Fitting a minibinder to a YCII-related protein

An arginine projects from a helix of the YCII-related domain-containing protein from Solirubrobacterales, offering a positive charge at the end of a long, flexible side chain. That helix and the nearby loops formed the site for an 88-residue minibinder. All structures and binding effects described here were computed, and none was measured.

Target sequence: MPSFLFSFRAPRDYAPTADTRADWNGFFQGLSPHLEDIGNPIFSRQSVGETGGATVLGGYTLINAGSLEEARELAAGCPLVTRGGGVEIGEITPLSEMPGATRAGSQTTTA

Starting binder: MSKLEEVEMQLEILKGNSEYLKQFAKSIQIHINWLKSQLKKGKISEKELKERLKDKVEYEVKMAKEHNVDFNEDLKKVLKAAEKFVNS

The two are predicted to dock like this:
């Protein structure tokens, strides 16, 4: 089953509250059957090159889904979507399935 | 703000922080459920489960401190506000 990276993009002024905690818990509970790696929050960050925008990297999760469309539907429940942030979704290509050299370097997050 | 309204305000703060702690516990339980599933599937070791659980608990404790969530202090503030009202 394909793996997908959910890269959580938070607005720069994002401030967690009790209500946001409840929303996040509901989101992860709904993801539960799809979780490959529940992931970690990210608090320390730097950028090199063009990564900019109104949002910052706030955390990640790895999920299994049948398609990018299903992964997108699962991500739609993320609390950030209604709070000025969102989820950047990538389908992960196993190195064993790549034809020859990788065009750009990538790092697979280990559990 | 009346002294009775101050008691009501302290109760709302206590209620909000109590809800935070409820979500704190739920978040850790969701994490535990996933870790148990990964262990059963043979995708992680028991040592890795323990390490990841420790990280999760430490994170949640840090977040609670950053939000000034302290149940014992909340109880004291409610009592102090009530005493001020009663003695007015």
């Amino acid at each position: 089953m394909p793996s997908f990276l959910f890269s959580f993009r938070a607005p720069r002024d994002y401030a967690p509250t009790a209500d946001t905690r409840a929303d996040w818990n509901g989101f992860f509970q709904g993801l539960s059957p799809h979780l490959e790696d529940i992931g970690n929050p990210i608090f320390s960050r730097q950028s090199v090159g063009e990564t900019g925008g109104a949002t910052v990297l706030g955390g990640y999760t790895l999920i299994n889904a049948g398609s990018l469309e299903e992964a997108r539907e699962l991500a739609a429940g993320c609390p950030l979507v209604t709070r000025g942030g969102g989820v950047e979704i990538g389908e992960i290509t196993p190195l064993s399935e790549m034809p020859g050299a990788t065009r750009a370097g990538s790092q697979t997050t280990t559990a | 703000m009346s002294k009775l309204e101050e008691v009501e305000m302290q109760l709302e703060i206590l209620k909000g922080n109590s809800e935070y702690l409820k979500q704190f516990a739920k978040s850790i339980q969701i994490h535990i459920n996933w870790l148990k599933s990964q262990l059963k599937k043979g995708k992680i070791s028991e040592k890795e489960l323990k390490e990841r659980l420790k990280d999760k608990v430490e994170y949640e404790v840090k977040m609670a401190k950053e939000h000034n969530v302290d149940f014992n202090e909340d109880l004291k503030k409610v009592l102090k506000a009530a005493e001020k009202f009663v003695n007015s």

The binder's second helix ran across the site, with Tyr20 against target Ala18 and Arg21, Gln23 and Ile30 against target Asn25, and His31 and Trp34 on the target loop from Leu35 to Ile38. From the third helix, Glu60 formed a salt bridge with target Arg21. Each variant was built from and compared with the best design so far, called the reference. Mutations always refer to the binder.

The first variant, Ser27→Asn with Trp34→Ile, was predicted to bind less well than the starting design. It could not be placed reliably on the target, so its contacts were unknown. Ser27 had only grazed target Arg21 and Asn25, whereas Trp34 had covered the Leu35–Ile38 loop and hydrogen-bonded to its backbone. Isoleucine offers neither a broad ring nor a side-chain hydrogen bond, a plausible cost, though Asn27 may have contributed.

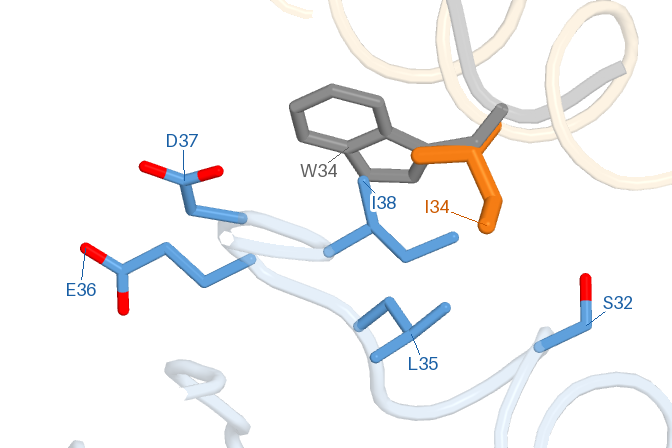
Trp34→Ile beside target Ser32 and Leu35 to Ile38, with the old side chain in gray, the new one in orange and target residues in blue. Only one of the repeated predictions is pictured each time, with dashes for its possible hydrogen bonds; the text counts only contacts that most of the models share.

The Ser27→Arg and Glu48→Gln variant was a much weaker predicted binder than the reference, again with no trustworthy placement. Glu48, on the third helix, had made no lasting contact with the target. Suspicion therefore fell on Arg27, which would bring bulk and positive charge close to target Arg21.

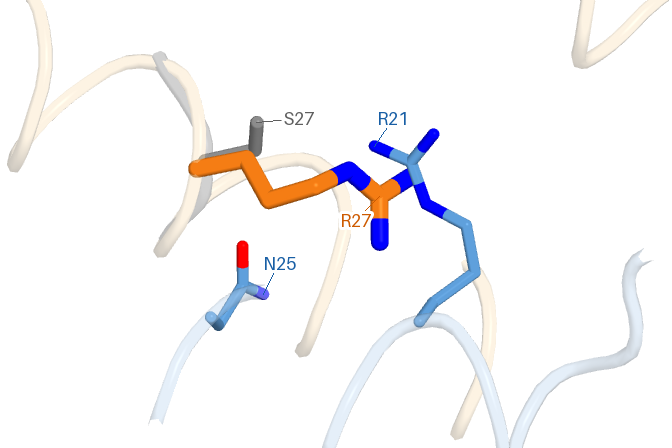
Ser27→Arg near target Arg21 and Asn25, with the variant laid onto the earlier design's pose.

Following Tyr20→Trp and Trp34→Tyr, the modelled complex showed greatly improved binding. Trp20 lay over target Pro16, Thr17 and Ala18. Tyr34 stayed on the loop, with its hydrogen bond going to the backbone of Ile38 instead of Leu35. Binder Glu19 and Phe24 gained contact with target Ala18 and Arg21 respectively, while binder Arg52 lost a salt bridge to Asp37 and His67 a hydrogen bond to Pro16. The exchanged rings may have seated the helix better, but neither could be credited alone. This became the reference.

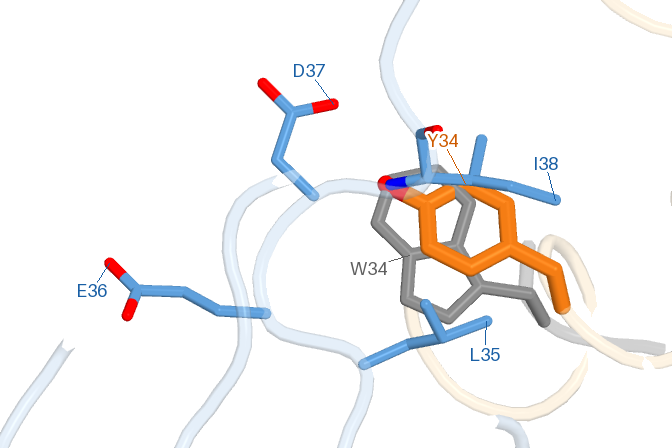
Trp34→Tyr against target Leu35, Glu36, Asp37 and Ile38.

The variant combining Trp20→Tyr and Gln23→His showed sharply reduced binding in the prediction. Tyr20 reached only target Ala18, and the new contacts of binder Glu19 and Phe24 disappeared. His23 still rested on target Arg21 and Ala22 and kept the backbone hydrogen bond to Asn25, but lost the other one that glutamine had made to that residue. A rigid ring may be a poor substitute for a flexible amide there, although the two losses could not be separated.

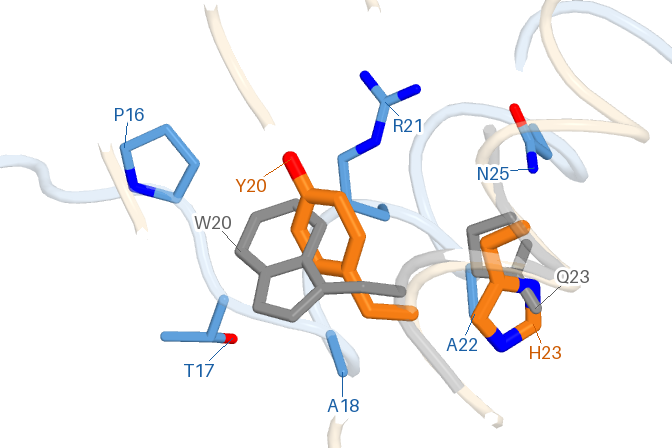
Gln23→His and Trp20→Tyr among target Pro16, Thr17, Ala18, Arg21, Ala22 and Asn25.

Predicted binding of the Lys26→Ile variant was impaired. Lysine had only skimmed target Asn25, whereas isoleucine settled against it, and binder Trp20 gained contact with target Arg21. These closer contacts did not explain the decline, and the mutation was set aside.

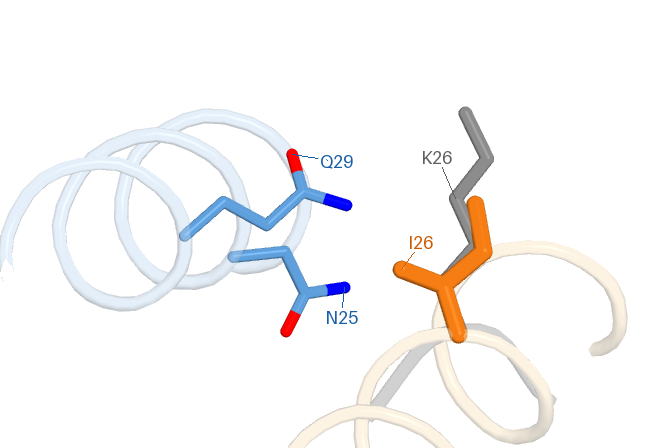
Lys26→Ile near target Asn25 and Gln29.

The Ser18→Asp variant was expected to be a stronger binder than the reference. Neither side chain made steady contact with the target from this loop position, just before the second helix. Aspartate often stabilizes the start of a helix, so the effect may have been indirect. Binder Trp20 traded target Pro16 for Arg21, while Phe24 lost touch with Arg21 and Ile30 with Gln29. Asp18 was carried forward in the new reference.

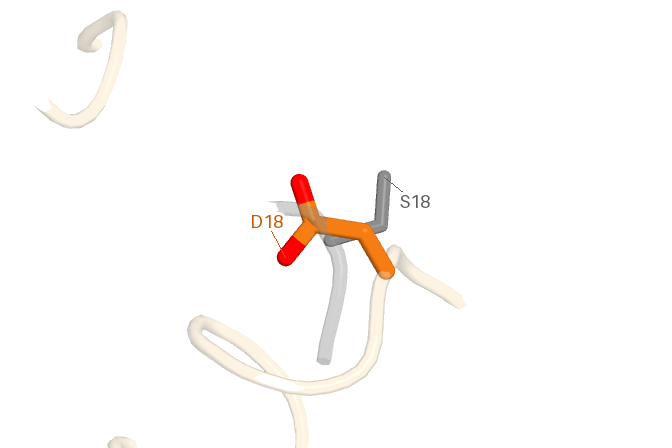
Ser18→Asp, with no target residue close enough to be drawn.

With Arg52→Asn and Glu60→Asp, both on the third helix, computed binding weakened. Asn52 gave up arginine's faint contact with target Ile38, and Asp60 kept the salt bridge to target Arg21. The shorter acid might have made that bridge less comfortably or supported the helix less well, but the contacts offered no clear cause.

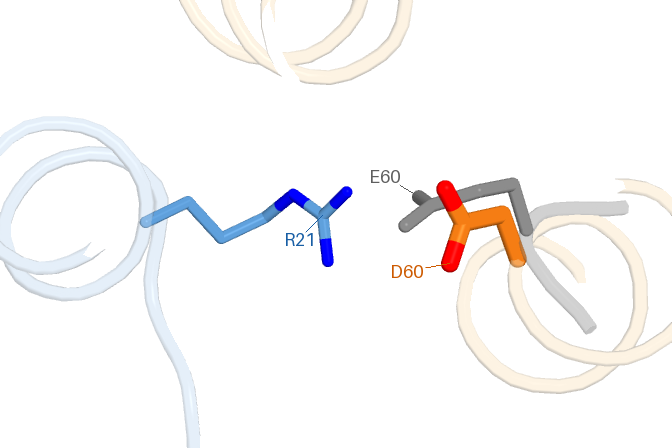
Glu60→Asp beside target Arg21.

The Ile30→Ala variant showed reduced predicted binding. Isoleucine had leaned on target Asn25 from the middle of the second helix, and alanine made no persistent contact. Since this was the only mutation, the simplest reading was that the larger hydrophobic side chain filled useful space against the target helix.

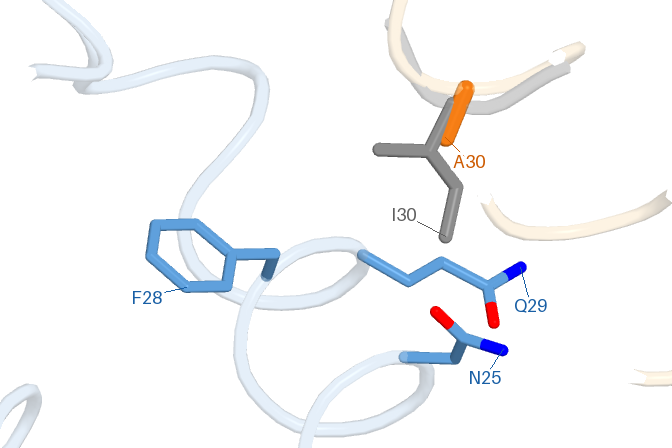
Ile30→Ala opposite target Asn25, Phe28 and Gln29.

As for the Trp20→Phe variant, predicted binding was essentially unchanged. Tryptophan had spanned target Thr17, Ala18 and Arg21, while phenylalanine merely brushed Arg21. That so much contact could go at no clear cost cautioned against attributing the earlier results to tryptophan's size alone. The reference kept Trp20.

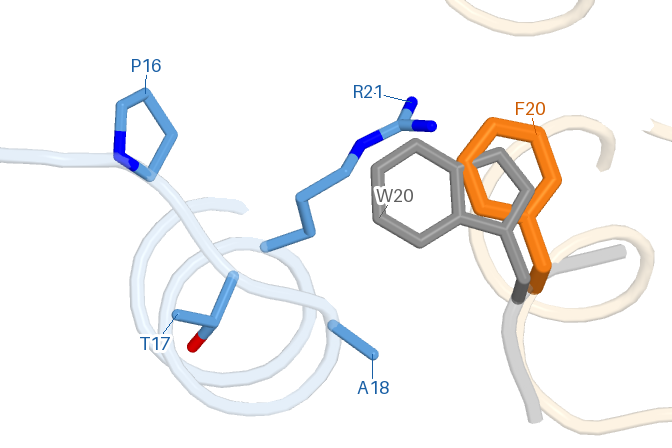
Trp20→Phe near target Pro16, Thr17, Ala18 and Arg21.

The Tyr34→His and Gln38→Asn variant was about equal to the reference in modelled binding. Histidine, also a flat ring capable of hydrogen bonding, reproduced tyrosine's contacts with the target loop, including the bond to the Ile38 backbone. Binder Asn38 bonded to the backbone of target Glu36, which glutamine had hardly reached. Binder Arg52 regained target Asp37 and Ile30 regained Gln29, while Trp20 left Ala18. With no net benefit, neither mutation was kept.

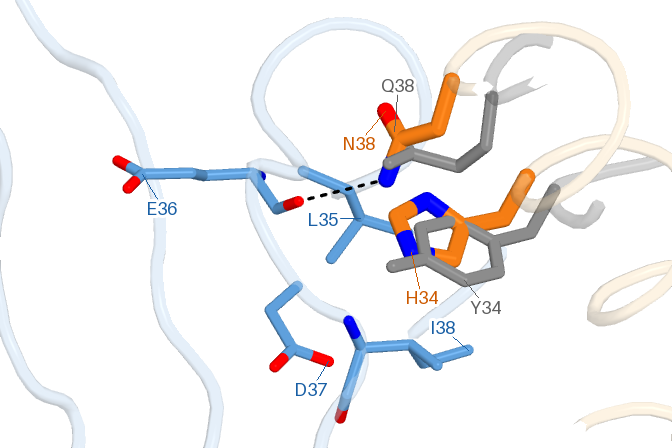
Tyr34→His and Gln38→Asn along target Leu35, Glu36, Asp37 and Ile38.

After Ile30→Tyr, the complex showed impaired binding in the model. Tyrosine lay against target Gln29 instead of Asn25, and farther away binder His67 picked up target Pro16. Alanine and tyrosine had now both lost the Asn25 contact, suggesting that position 30 suited a medium-sized aliphatic side chain.

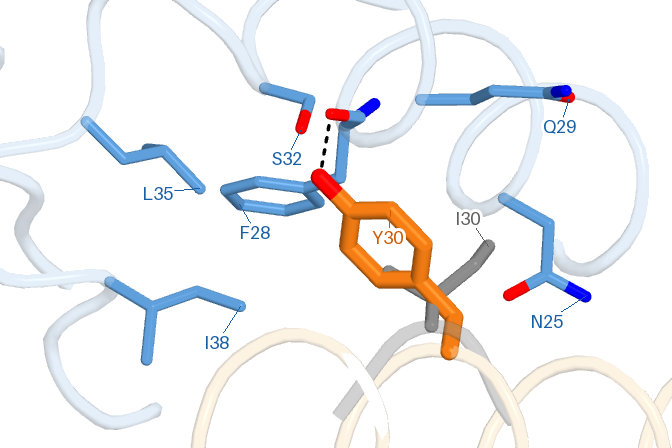
Ile30→Tyr among target Asn25, Phe28, Gln29, Ser32, Leu35 and Ile38.

The variant pairing Ile30→Ala with Glu60→Gly showed a large drop in predicted binding, and its position on the target was uncertain. Ala30 alone had been less damaging against the same reference, which implicated Gly60 in the additional loss. Glycine cannot form the salt bridge to target Arg21 and also tends to destabilize helices, and either could have mattered.

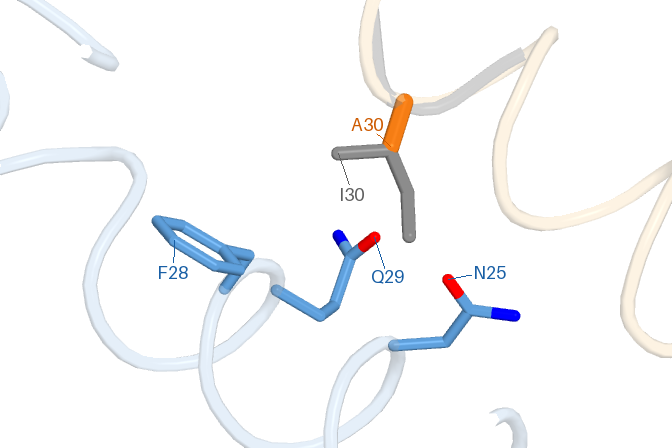
Ile30→Ala near target Asn25, Phe28 and Gln29, with the variant laid onto the earlier design's pose.

In the Phe24→Gln and Lys26→Ile variant, computed binding was improved. Gln24, like phenylalanine, sat at the fringe of target Arg21, and Ile26 again rested on target Asn25. Binder Ser27 gained a hydrogen bond to Arg21, while Trp20 recovered target Pro16 and Ile30 recovered Gln29. Ile26 alone had been unfavorable before Asp18 was present, so the gain could have come from Gln24 or from the combination. Both mutations entered the reference.

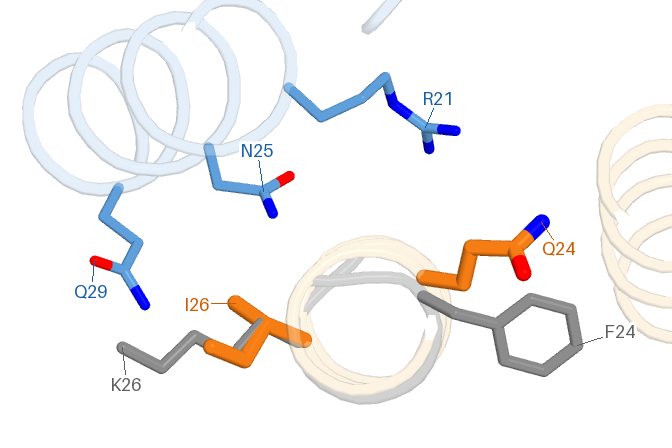
Lys26→Ile and Phe24→Gln with target Arg21, Asn25 and Gln29.

The Glu19→Val and Gln38→Tyr variant was predicted to be a far weaker binder than the reference. Val19 kept the contact with target Ala18. Binder Tyr38 pressed against target Glu36 and hydrogen-bonded to the backbones of Leu35 and Glu36, while binder Arg52 and His67 regained target Asp37 and Pro16. Nothing in these additions accounted for the drop. Valine's poorer fit near the start of a helix was one possibility.

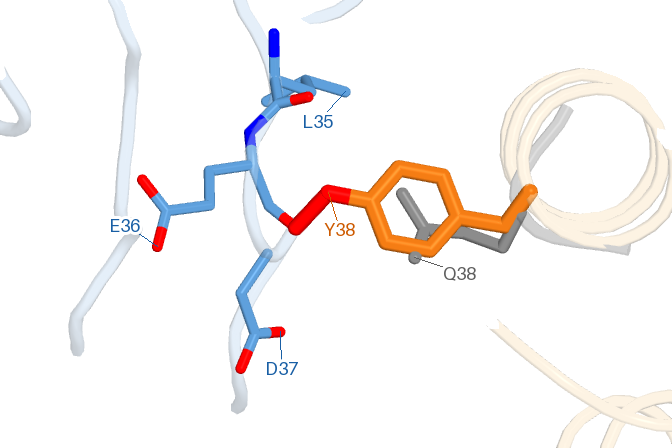
Gln38→Tyr beside target Leu35, Glu36 and Asp37.

Following Tyr34→Val and Lys41→Tyr, the complex was expected to bind less well. Valine only grazed target Leu35 and Ile38, losing the Asp37 contact and the backbone hydrogen bond. Tyr41 made no stable contact, where lysine had just reached target Leu35. As with isoleucine at position 34, a short branched side chain seemed unable to cover the loop, though both had been tested alongside another mutation.

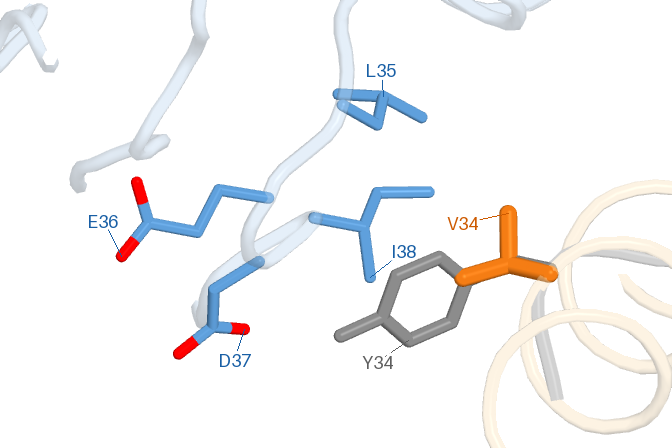
Tyr34→Val facing target Leu35, Glu36, Asp37 and Ile38.

The Gln23→Leu variant showed weaker modelled binding to the target. Leucine kept the contacts with target Arg21 and Ala22 and added Ala18, and binder His67 reached target Pro16. The backbone hydrogen bond to Asn25 survived, but the one from the side chain did not. Histidine had lost the same bond, supporting the idea that glutamine's amide was worth more here than extra hydrophobic contact.

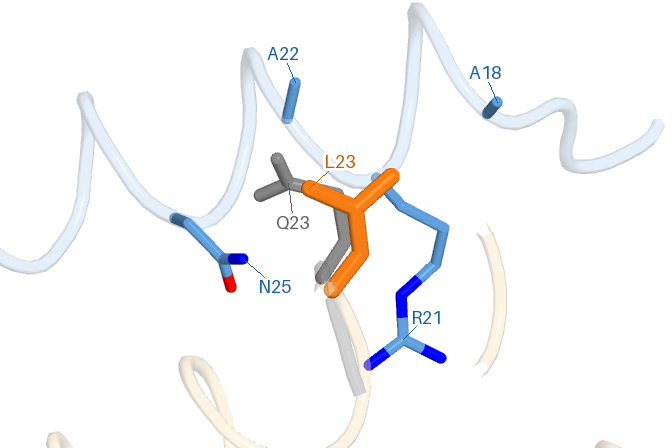
Gln23→Leu among target Ala18, Arg21, Ala22 and Asn25.

For the Ser27→Asp and Tyr34→Phe variant, predicted binding was about the same as for the reference. Asp27 turned serine's hydrogen bond with target Arg21 into a salt bridge. Phe34 covered the target loop from Leu35 to Ile38 but, lacking a hydroxyl, made no hydrogen bond. Either both changes were tolerated or a gain offset a loss. Neither was adopted.

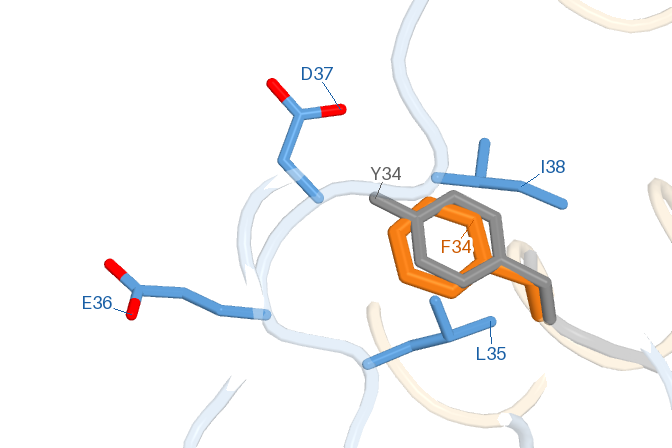
Tyr34→Phe against target Leu35, Glu36, Asp37 and Ile38.

The best design overall carried Ser18→Asp, Tyr20→Trp, Phe24→Gln, Lys26→Ile and Trp34→Tyr. It was predicted to bind far better than the starting design, with a confidently modelled interface.

Final binder: MSKLEEVEMQLEILKGNDEWLKQQAISIQIHINYLKSQLKKGKISEKELKERLKDKVEYEVKMAKEHNVDFNEDLKKVLKAAEKFVNS

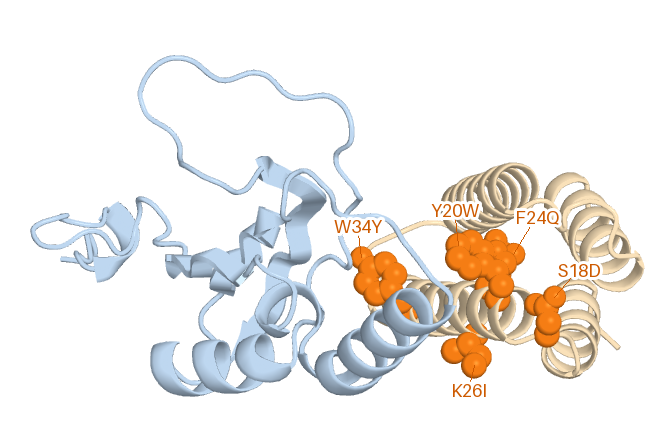
The whole final complex, with the target in pale blue, the binder in pale orange and side chains that differ from the start as orange spheres.

For this target, the predictions favored a binder helix that ran from target Pro16, past Arg21 and Asn25, to the Leu35–Ile38 loop. Around Arg21, they favored glutamate at binder position 60 and serine at 27, where aspartate also appeared acceptable. Against Asn25, they favored glutamine at 23 for hydrogen bonding and isoleucine at 30 for fit. Aromatic rings suited both ends, with tryptophan or phenylalanine at 20 and tyrosine at 34, where histidine and phenylalanine held up in paired mutations. Aspartate at 18 helped without touching the target, and isoleucine at 26 appeared in a gain only with Gln24 and Asp18. Binder His31 on target Ile38 and Tyr59 on Phe43 completed the interface but were never varied.

The predictions argued against leucine at 23 and alanine or tyrosine at 30. Less directly, they also disfavored histidine at 23, arginine at 27, short branched side chains at 34 and glycine at 60. Added contacts were an unreliable guide, since several variants gained them and were still predicted to bind less well.